Engineer: The target is the damage-inducible protein DinB from Chryseobacterium.

Target sequence: MATTLIKDIIRQIHDLHDGDLWLDETFAKKIDQVNEIQAFTRPLPDLHSPAELLSHLIVWRRAVMGRLNGQVVRLELDDPSNWKTNDELRLAGWEALKKDFYQSKQEIIDLLNDKDDDYLDTFSVDYEKDFRYFLQGLVHHDLYHLGQLGISVKYLKK

Starting binder: MTEEELLELARQIVPPEEYREVAREFRKLQRRRDEADPDDPAEREIAESELSLGIMMVQIAIARNL

The predicted pose of the binder on its target:
């Protein structure tokens, strides 16, 4: 079975993190600019800290993976885990959070590595969307918040 | 907004050195979309998906330079 679409999704996920993405806009490059104090600092009251952004992305990545594994996923926008506080995130620490962030990316890649393009046409059990929708949404959601991370890092360095 | 209007906005706002990279990479995505084999649905889907992400990348470049 063809794997062209699945391999492209894997490539996009990789490139967002540590690939050859144009504008130097990768998670690795932005995260490397953040020290532990900055990690838990909101650059402005209405902007999220780097730690809040990474935690939010981890939660939604794992929600997507749950749906891809046939689970009923109940993550509402007002769920406390959607946006954990900086005080909560500081307890585990910046190094642990970064490790979990990169592990969540690898978990997605590992799940996809043995799939073919027909997998994308599978419908989730409880949301009436196919896996293509969730995986494309994951990539777009990652990029959206990578843009926010880049702005936050720029402000925190001032 | 058209793709050309978006690039023109980027040219006005993004510093010239960064804009040259933005435009070069975005034009590659446009060519890939335009050259995709009409009889290859996967190639067309990839080209459209990558161009959609490219549009977001140009928007991010503009936003970070406002």
């Amino acid at each position: 079975m063809a794997t062209t679409l699945i391999k492209d999704i894997i490539r996009q996920i990789h490139d967002l993190h540590d690939g050859d993405l144009w504008l130097d806009e990768t998670f690795a490059k932005k995260i490397d600019q953040v020290n532990e104090i900055q990690a838990f600092t909101r650059p402005l009251p209405d902007l999220h800290s780097p730690a809040e952004l990474l935690s939010h992305l981890i939660v939604w990545r794992r929600a997507v993976m749950g749906r891809l594994n046939g689970q009923v996923v109940r993550l509402e926008l007002d769920d406390p885990s959607n946006w954990k506080t900086n005080d909560e995130l500081r307890l585990a620490g910046w190094e642990a959070l970064k490790k979990d962030f990169y592990q969540s990316k690898q978990e997605i890649i590992d799940l996809l590595n043995d799939k073919d393009d027909d997998y994308l046409d599978t419908f989730s059990v409880d949301y009436e969307k196919d896996f293509r929708y969730f995986l494309q949404g994951l990539v777009h959601h990652d990029l959206y918040h990578l843009g926010q991370l880049g702005i936050s890092v720029k402000y925190l360095k001032k | 907004m058209t793709e050309e209007e978006l690039l023109e906005l980027a040219r006005q706002i993004v510093p010239p050195e960064e804009y040259r990279e933005v435009a070069r990479e975005f034009r590659k995505l446009q060519r890939r979309r335009d050259e995709a084999d009409p009889d290859d649905p996967a190639e067309r889907e990839i080209a459209e998906s990558e161009l959609s992400l490219g549009i977001m990348m140009v928007q991010i470049a503009i936003a970070r330079n406002l």

All structures and binding effects here are computed predictions, not measurements.

The first variant is p.Glu25Asp/p.Ile60Leu. Binder Glu25 rests against target Trp22, and binder Ile60 against target Leu143 and Gly147. What is the predicted consequence for engagement?

Analyst: Probably much weaker engagement, so the start remains the working design. No reliable pose emerges. Both mutations are conservative, which suggests that exact shape matters at one or both positions.

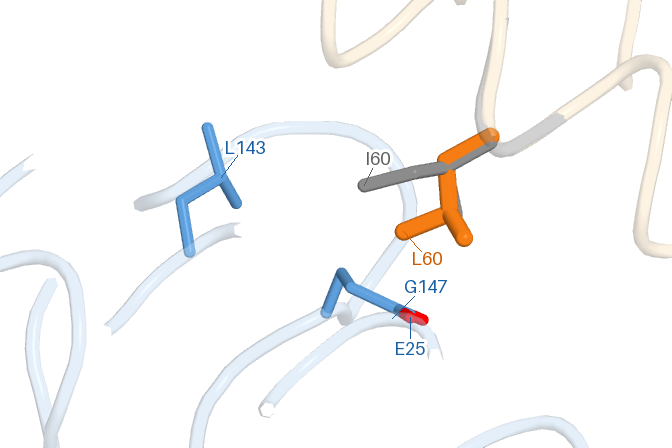
p.Ile60Leu overlaid on the earlier pose, with the old side chain gray, the new one orange, and target Glu25, Leu143 and Gly147 blue. The close-ups each come from a single predicted structure, whose polar contacts are dashed; the description keeps to bonds found in a majority of the models.

Engineer: Is p.Ile60Met/p.Arg64Ala predicted to bind more tightly or more loosely? Besides Ile60, it replaces binder Arg64, which hydrogen-bonds to the target's Leu23 backbone, forms a salt bridge with target Glu25, and bonds to target Lys154 through its own backbone.

Analyst: More loosely, by prediction, with no dependable pose. Losing the salt bridge could contribute, but this pair alone cannot show that.

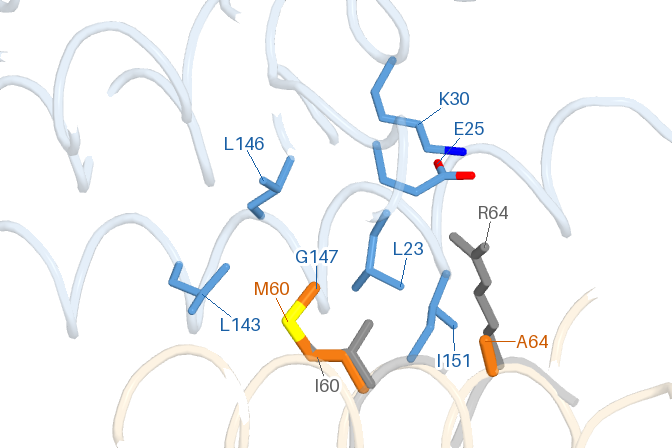
p.Ile60Met/p.Arg64Ala near target Leu23, Glu25, Lys30 and Leu143.

Engineer: Does p.Ile60Met alone, at that contact with target Leu143 and Gly147, help or hurt?

Analyst: It is predicted to hurt, even with binder Arg64 intact. The pose is again uncertain. Compact, branched isoleucine may fit this surface better than long, flexible methionine.

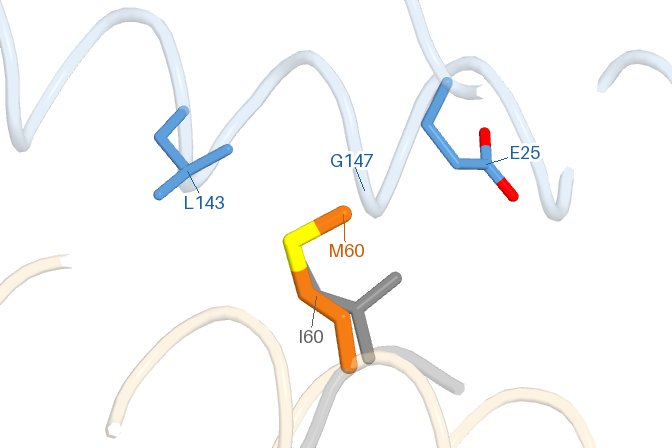
p.Ile60Met beside target Glu25, Leu143 and Gly147.

Engineer: Binder Phe26 grazes target Trp22, and binder Met56 lies against target His140, Leu143 and Tyr144. A colleague asks whether p.Phe26Val/p.Met56Trp is expected to bind better or more poorly. Your opinion?

Analyst: Far more poorly, the prediction says, and no trustworthy pose appears. Tryptophan may be too bulky, or valine may support the binder's fold less well.

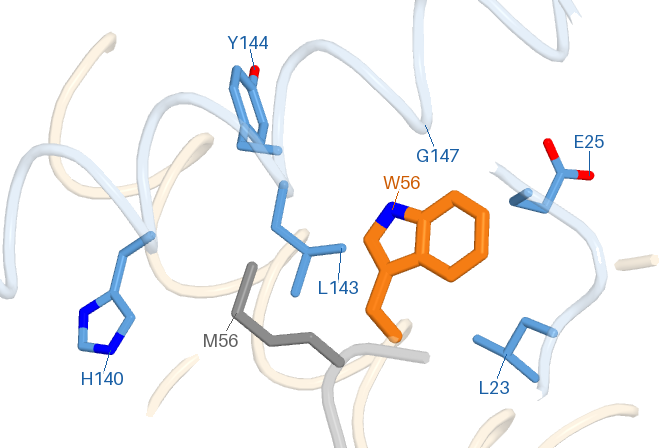
p.Met56Trp with target His140, Leu143 and Tyr144.

Engineer: Binder Ala42 touches target Leu5. Predict the consequence of p.Ala42Arg.

Analyst: Probably stronger engagement, and this becomes the working design. The arginine keeps target Leu5, reaches target Ala2 and forms a salt bridge with target Asp117. Its length and positive charge likely explain the gain.

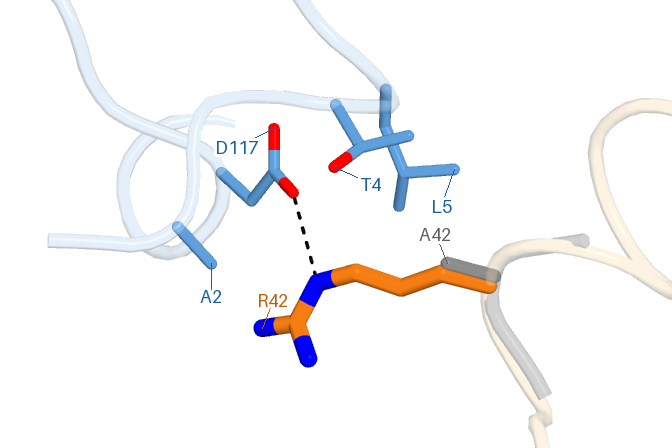
p.Ala42Arg among target Ala2, Thr4, Leu5 and Asp117.

Engineer: Is p.Glu50Arg/p.Leu53Thr predicted to be tighter or looser? Binder Glu50 pairs with target Arg11 but sits near the similarly charged target Asp8. Binder Leu53 contacts target Gln12, Val139, His140 and Leu143.

Analyst: Tighter in the model, so both mutations carry forward. Binder Arg50 forms a salt bridge with target Asp8 and leans on target Gln12, although target Arg11 is now a nearby like charge. Binder Thr53 hydrogen-bonds to that same glutamine. The pair seems to suit this polar patch, but neither mutation can be credited alone.

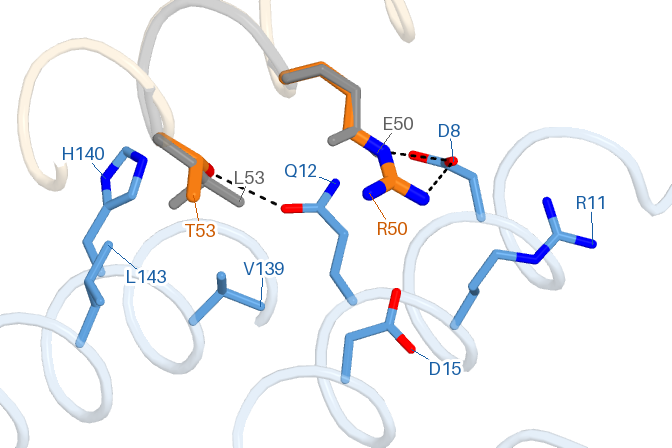
p.Glu50Arg/p.Leu53Thr with target Asp8, Arg11, Gln12 and His140.

Engineer: Binder Leu29 sits against target Trp22. Does p.Leu29Phe help or hurt?

Analyst: It hurts predicted binding. The phenylalanine finds no stable target contact, and binder Glu18 and Phe26 lose target Leu23 and Trp22, respectively. The larger side chain may displace the binder's second helix from this target loop.

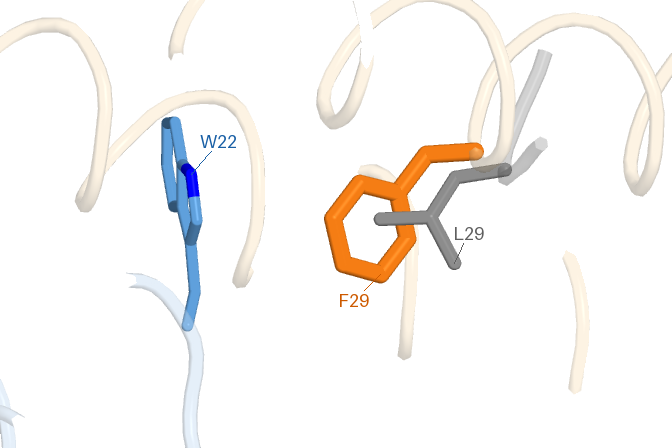
p.Leu29Phe and target Trp22.

Engineer: Binder Glu45 touches target Leu5 and forms a salt bridge with target Arg132, while binder Ile60 meets target Leu143 and Gly147. Is it true, as my colleague thinks, that p.Glu45Tyr/p.Ile60Asp is predicted to bind more poorly, or is it otherwise?

Analyst: The prediction agrees with your colleague, by a wide margin, and offers no reliable pose. Removing a salt bridge and placing a charge against a nonpolar surface could both be costly.

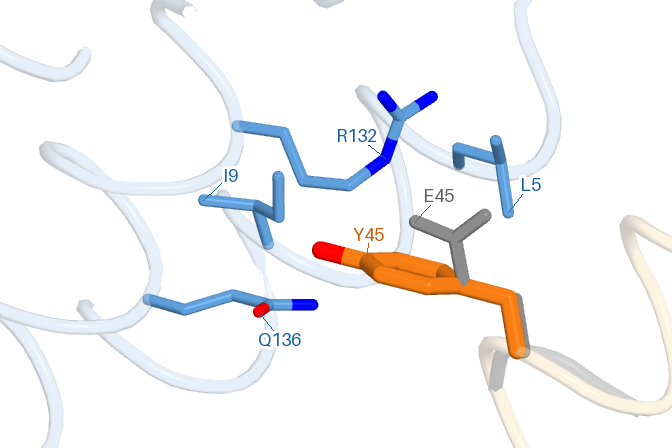
p.Glu45Tyr overlaid on the earlier pose, with target Leu5, Ile9, Arg132 and Gln136.

Engineer: Binder Glu21 now touches target Leu23, and binder Arg42 engages target Ala2, Leu5 and Asp117. What is p.Glu21Arg/p.Arg42Ala expected to do to engagement?

Analyst: Probably strengthen it, and this becomes the working design. Binder Arg21 hydrogen-bonds to the backbone of target Trp22, while binder Ala42 keeps only target Leu5. Binder Thr53 gains a hydrogen bond to target His140, and binder Met57 and Ile60 gain target Leu23, though binder Glu18, Phe26 and Leu29 lose their loop contacts. Since arginine earlier beat alanine at 42, the gain plausibly comes from position 21, but no variant isolates it.

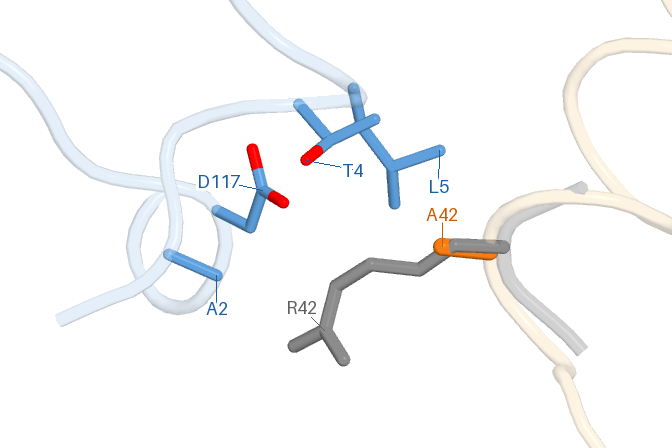
p.Arg42Ala near target Ala2, Thr4, Leu5 and Asp117.

Engineer: With binder Ala42 back against target Leu5, is p.Ala42Pro expected to bind more tightly or more loosely?

Analyst: More loosely, as modelled. Proline adds target Thr4, but binder Ser52 loses its hydrogen bond to target His140, and binder Val58 loses target Trp22. The rigid ring may alter how the binder's third helix sits.

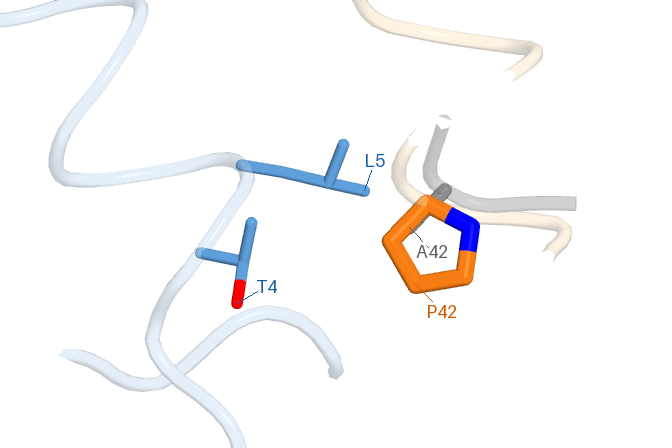
p.Ala42Pro beside target Thr4 and Leu5.

Engineer: Binder Arg50 engages target Asp8 and Gln12, and binder Thr53 hydrogen-bonds to target Gln12 and His140. Does p.Arg50Ser/p.Thr53His help or hurt?

Analyst: It is predicted to hurt badly. Serine only brushes target Arg11. Histidine keeps the bond to target Gln12 and touches target Val139 and Leu143, but binder Ser49 loses its hydrogen bonds to target Gln12 and Gln136. The added packing apparently cannot replace the salt bridge and polar network.

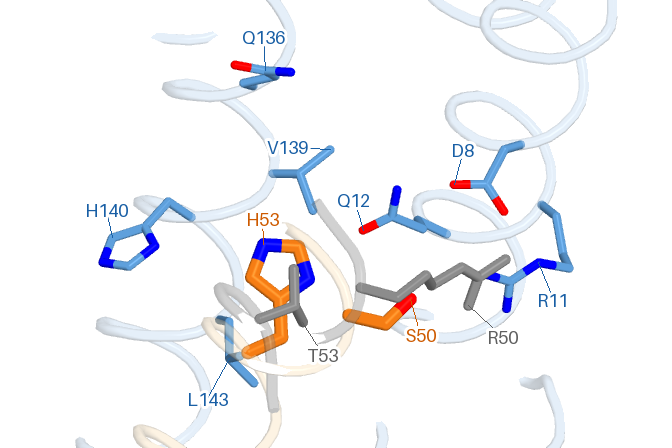
p.Arg50Ser/p.Thr53His with target Asp8, Arg11, Gln12, Val139 and His140.

Engineer: p.Val22Tyr/p.Arg50Leu replaces that same arginine along with binder Val22, which touches target Trp22. My colleague wonders whether predicted binding suffers or benefits. Which is it?

Analyst: Computed binding suffers greatly. Tyrosine touches target Trp22 and Leu23, while leucine keeps only target Gln12. Losing the salt bridge to target Asp8 is a likely cause, though the tyrosine may contribute.

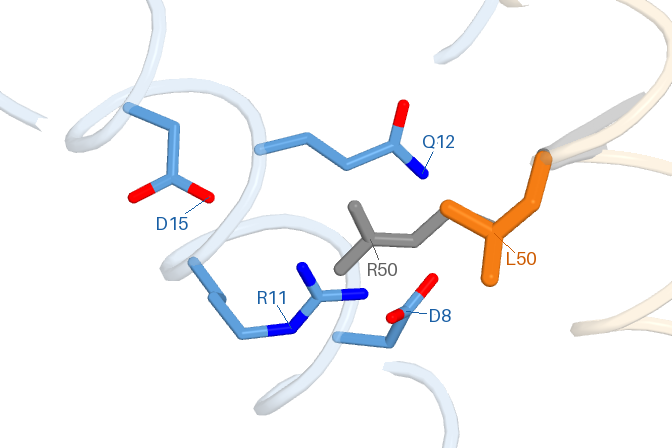
p.Arg50Leu near target Asp8, Arg11, Gln12 and Asp15.

Engineer: Predict the consequence of p.Ala42Val, at the binder's contact with target Leu5.

Analyst: Probably weaker engagement. As with proline, target Thr4 is gained while binder Val58 loses target Trp22. Bulk close to the backbone may shift the helix in a way that flexible arginine does not.

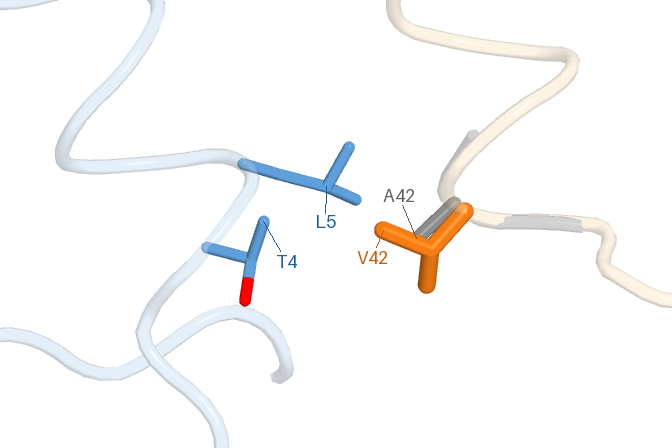
p.Ala42Val with target Thr4 and Leu5.

Engineer: Binder Gly54 makes only glancing contact with target Trp22. Is p.Gly54Gln modelled as tighter or looser than the working design?

Analyst: Much looser, by prediction. Glutamine lies against target Trp22 and hydrogen-bonds to it, but binder Val58 loses that tryptophan, and binder Ile60 and Arg64 lose target Leu23. Glycine probably leaves room for the target loop to settle.

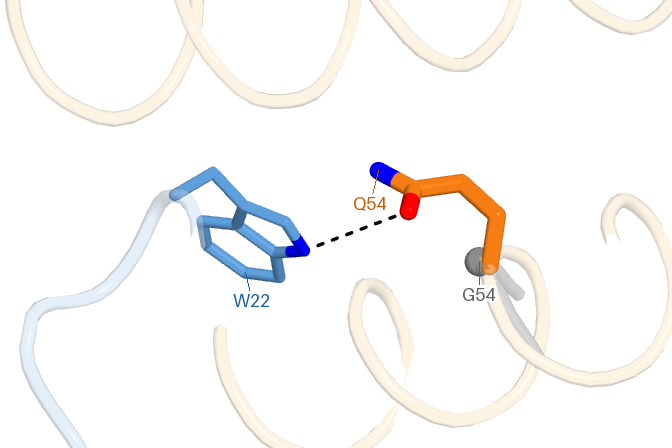
p.Gly54Gln beside target Trp22.

Engineer: Binder Ser49 hydrogen-bonds to target Gln12 and Gln136, and binder Met57 contacts target Trp22, Leu23 and Leu143. Does p.Ser49Met/p.Met57Trp help or hurt?

Analyst: It hurts in the model. Both new side chains touch more, with methionine adding target Val139 and His140, and tryptophan adding target Leu21 and Glu25. However, the hydrogen bonds from binder positions 49 and 52 disappear, which may outweigh the extra packing.

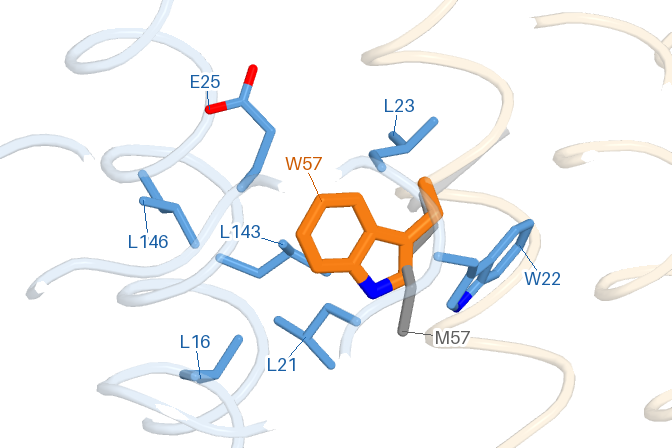
p.Met57Trp among target Leu21, Trp22, Leu23, Glu25 and Leu143.

Engineer: Binder Ile46 rests on target Thr4, Leu5 and Asp8, and binder Ala61 skims target Leu23. Is my colleague right that p.Ile46Trp/p.Ala61Leu changes predicted binding?

Analyst: Yes, it is expected to bind far more poorly. Tryptophan reaches target Ile9, Leu120, Arg132 and Gln136 and hydrogen-bonds to target Asp8, while leucine makes no lasting contact. Binder Ala42 and Glu45 lose target Leu5, so the large ring may be pushing its neighbours away.

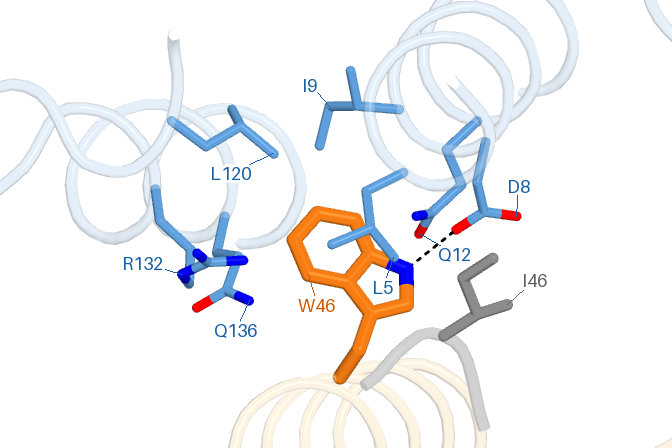
p.Ile46Trp with target Leu5, Asp8, Ile9, Leu120, Arg132 and Gln136.

Engineer: p.Ala61Gln/p.Arg64Ile changes that same alanine and binder Arg64, which holds the target's Leu23 backbone and Glu25. What happens to predicted engagement?

Analyst: It probably weakens. Glutamine touches target Leu23, and the isoleucine's backbone hydrogen-bonds to target Lys154. Both arginine interactions are gone, as is the bond from binder Thr53 to target His140, and these losses may explain the decline.

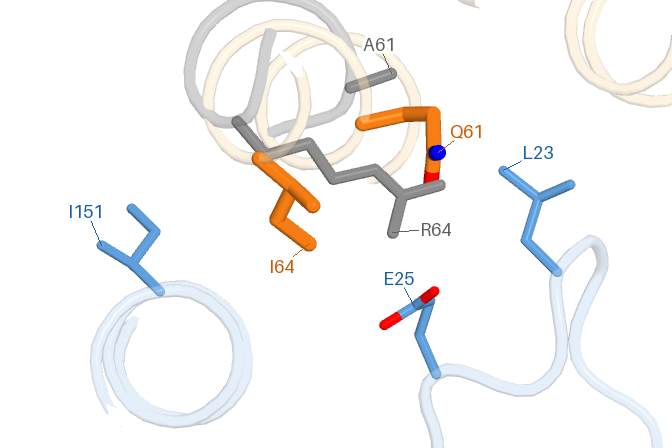
p.Ala61Gln/p.Arg64Ile near target Leu23, Glu25 and Ile151.

Engineer: Binder Glu25 touches target Trp22, and binder Arg50 pairs with target Asp8. Is p.Glu25Ile/p.Arg50Glu expected to bind more tightly or more loosely?

Analyst: Far more loosely in the prediction, with no dependable pose. Glutamate at 50 could restore the repulsion with target Asp8, but its effect cannot be separated from the isoleucine's.

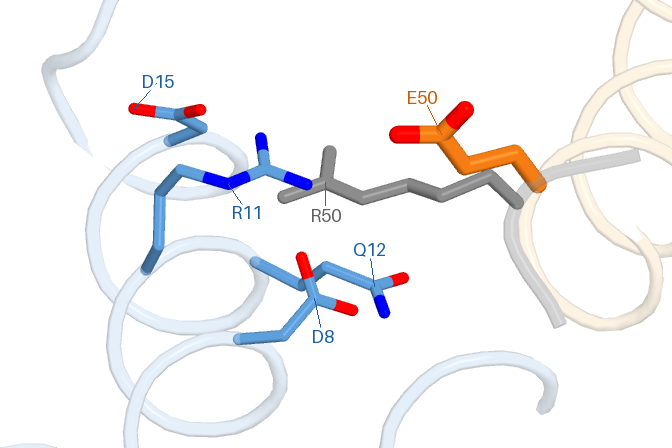
p.Arg50Glu with target Asp8, Arg11, Gln12 and Asp15.

Engineer: Binder Glu45 engages target Leu5 and Arg132, and binder Met56 covers target His140, Leu143 and Tyr144. Does p.Glu45Leu/p.Met56Tyr help or hurt?

Analyst: It hurts predicted binding greatly. Leucine keeps target Leu5 but loses the salt bridge, and tyrosine no longer touches target Tyr144. Binder Thr53 also loses target His140. Lost charge pairing and a poorer fit may both contribute.

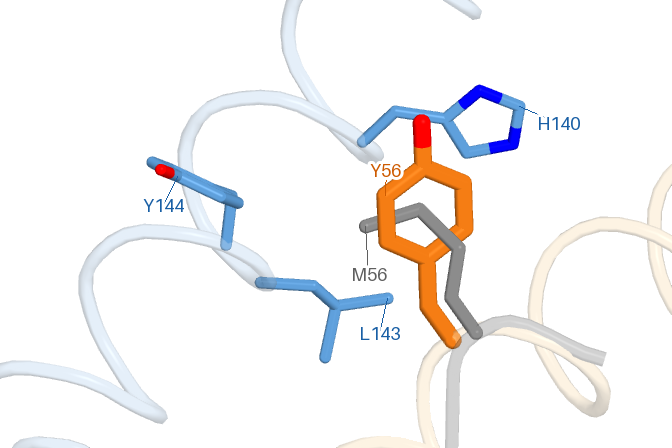
p.Met56Tyr beside target His140, Leu143 and Tyr144.

Engineer: Which design comes out best overall?

Analyst: The working design carrying p.Glu21Arg/p.Glu50Arg/p.Leu53Thr. It is predicted to bind far better than the start, and its interface is modelled with confidence.

Final sequence: MTEEELLELARQIVPPEEYRRVAREFRKLQRRRDEADPDDPAEREIAESRLSTGIMMVQIAIARNL

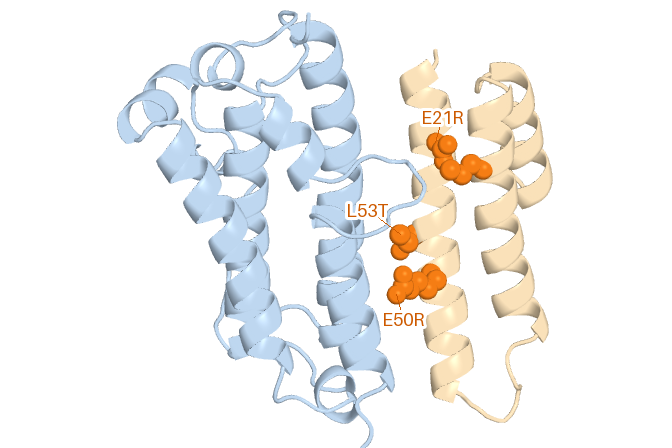
The final complex, with the target pale blue, the binder pale orange and side chains that differ from the start as orange spheres.

Engineer: What does this target want from a binder?

Analyst: The predictions favor a third helix that matches each patch it crosses. Binder Glu45, Arg50 and Arg64 supply opposite charges for target Arg132, Asp8 and Glu25, respectively. Small hydroxyl side chains at binder 49, 52 and 53 form hydrogen bonds among target Gln12, Gln136 and His140. Aliphatic side chains do the packing: binder Ile46 by target Leu5, and binder Met56, Met57 and Ile60 around target Leu143. The target's Trp22 is held by binder Arg21, Val22, Glu25 and Val58, with glycine at 54 apparently leaving it room.

On the binder, the predictions disfavor proline or valine at 42, where alanine or arginine serves, along with phenylalanine at 29, glutamine at 54 and methionine at 60. Variants that remove those three salt bridges or put large aromatics at 46, 56 or 57 also fare worse, though that evidence comes from paired mutations. Extra contact at one position appears to be a poor trade when it disturbs contacts elsewhere.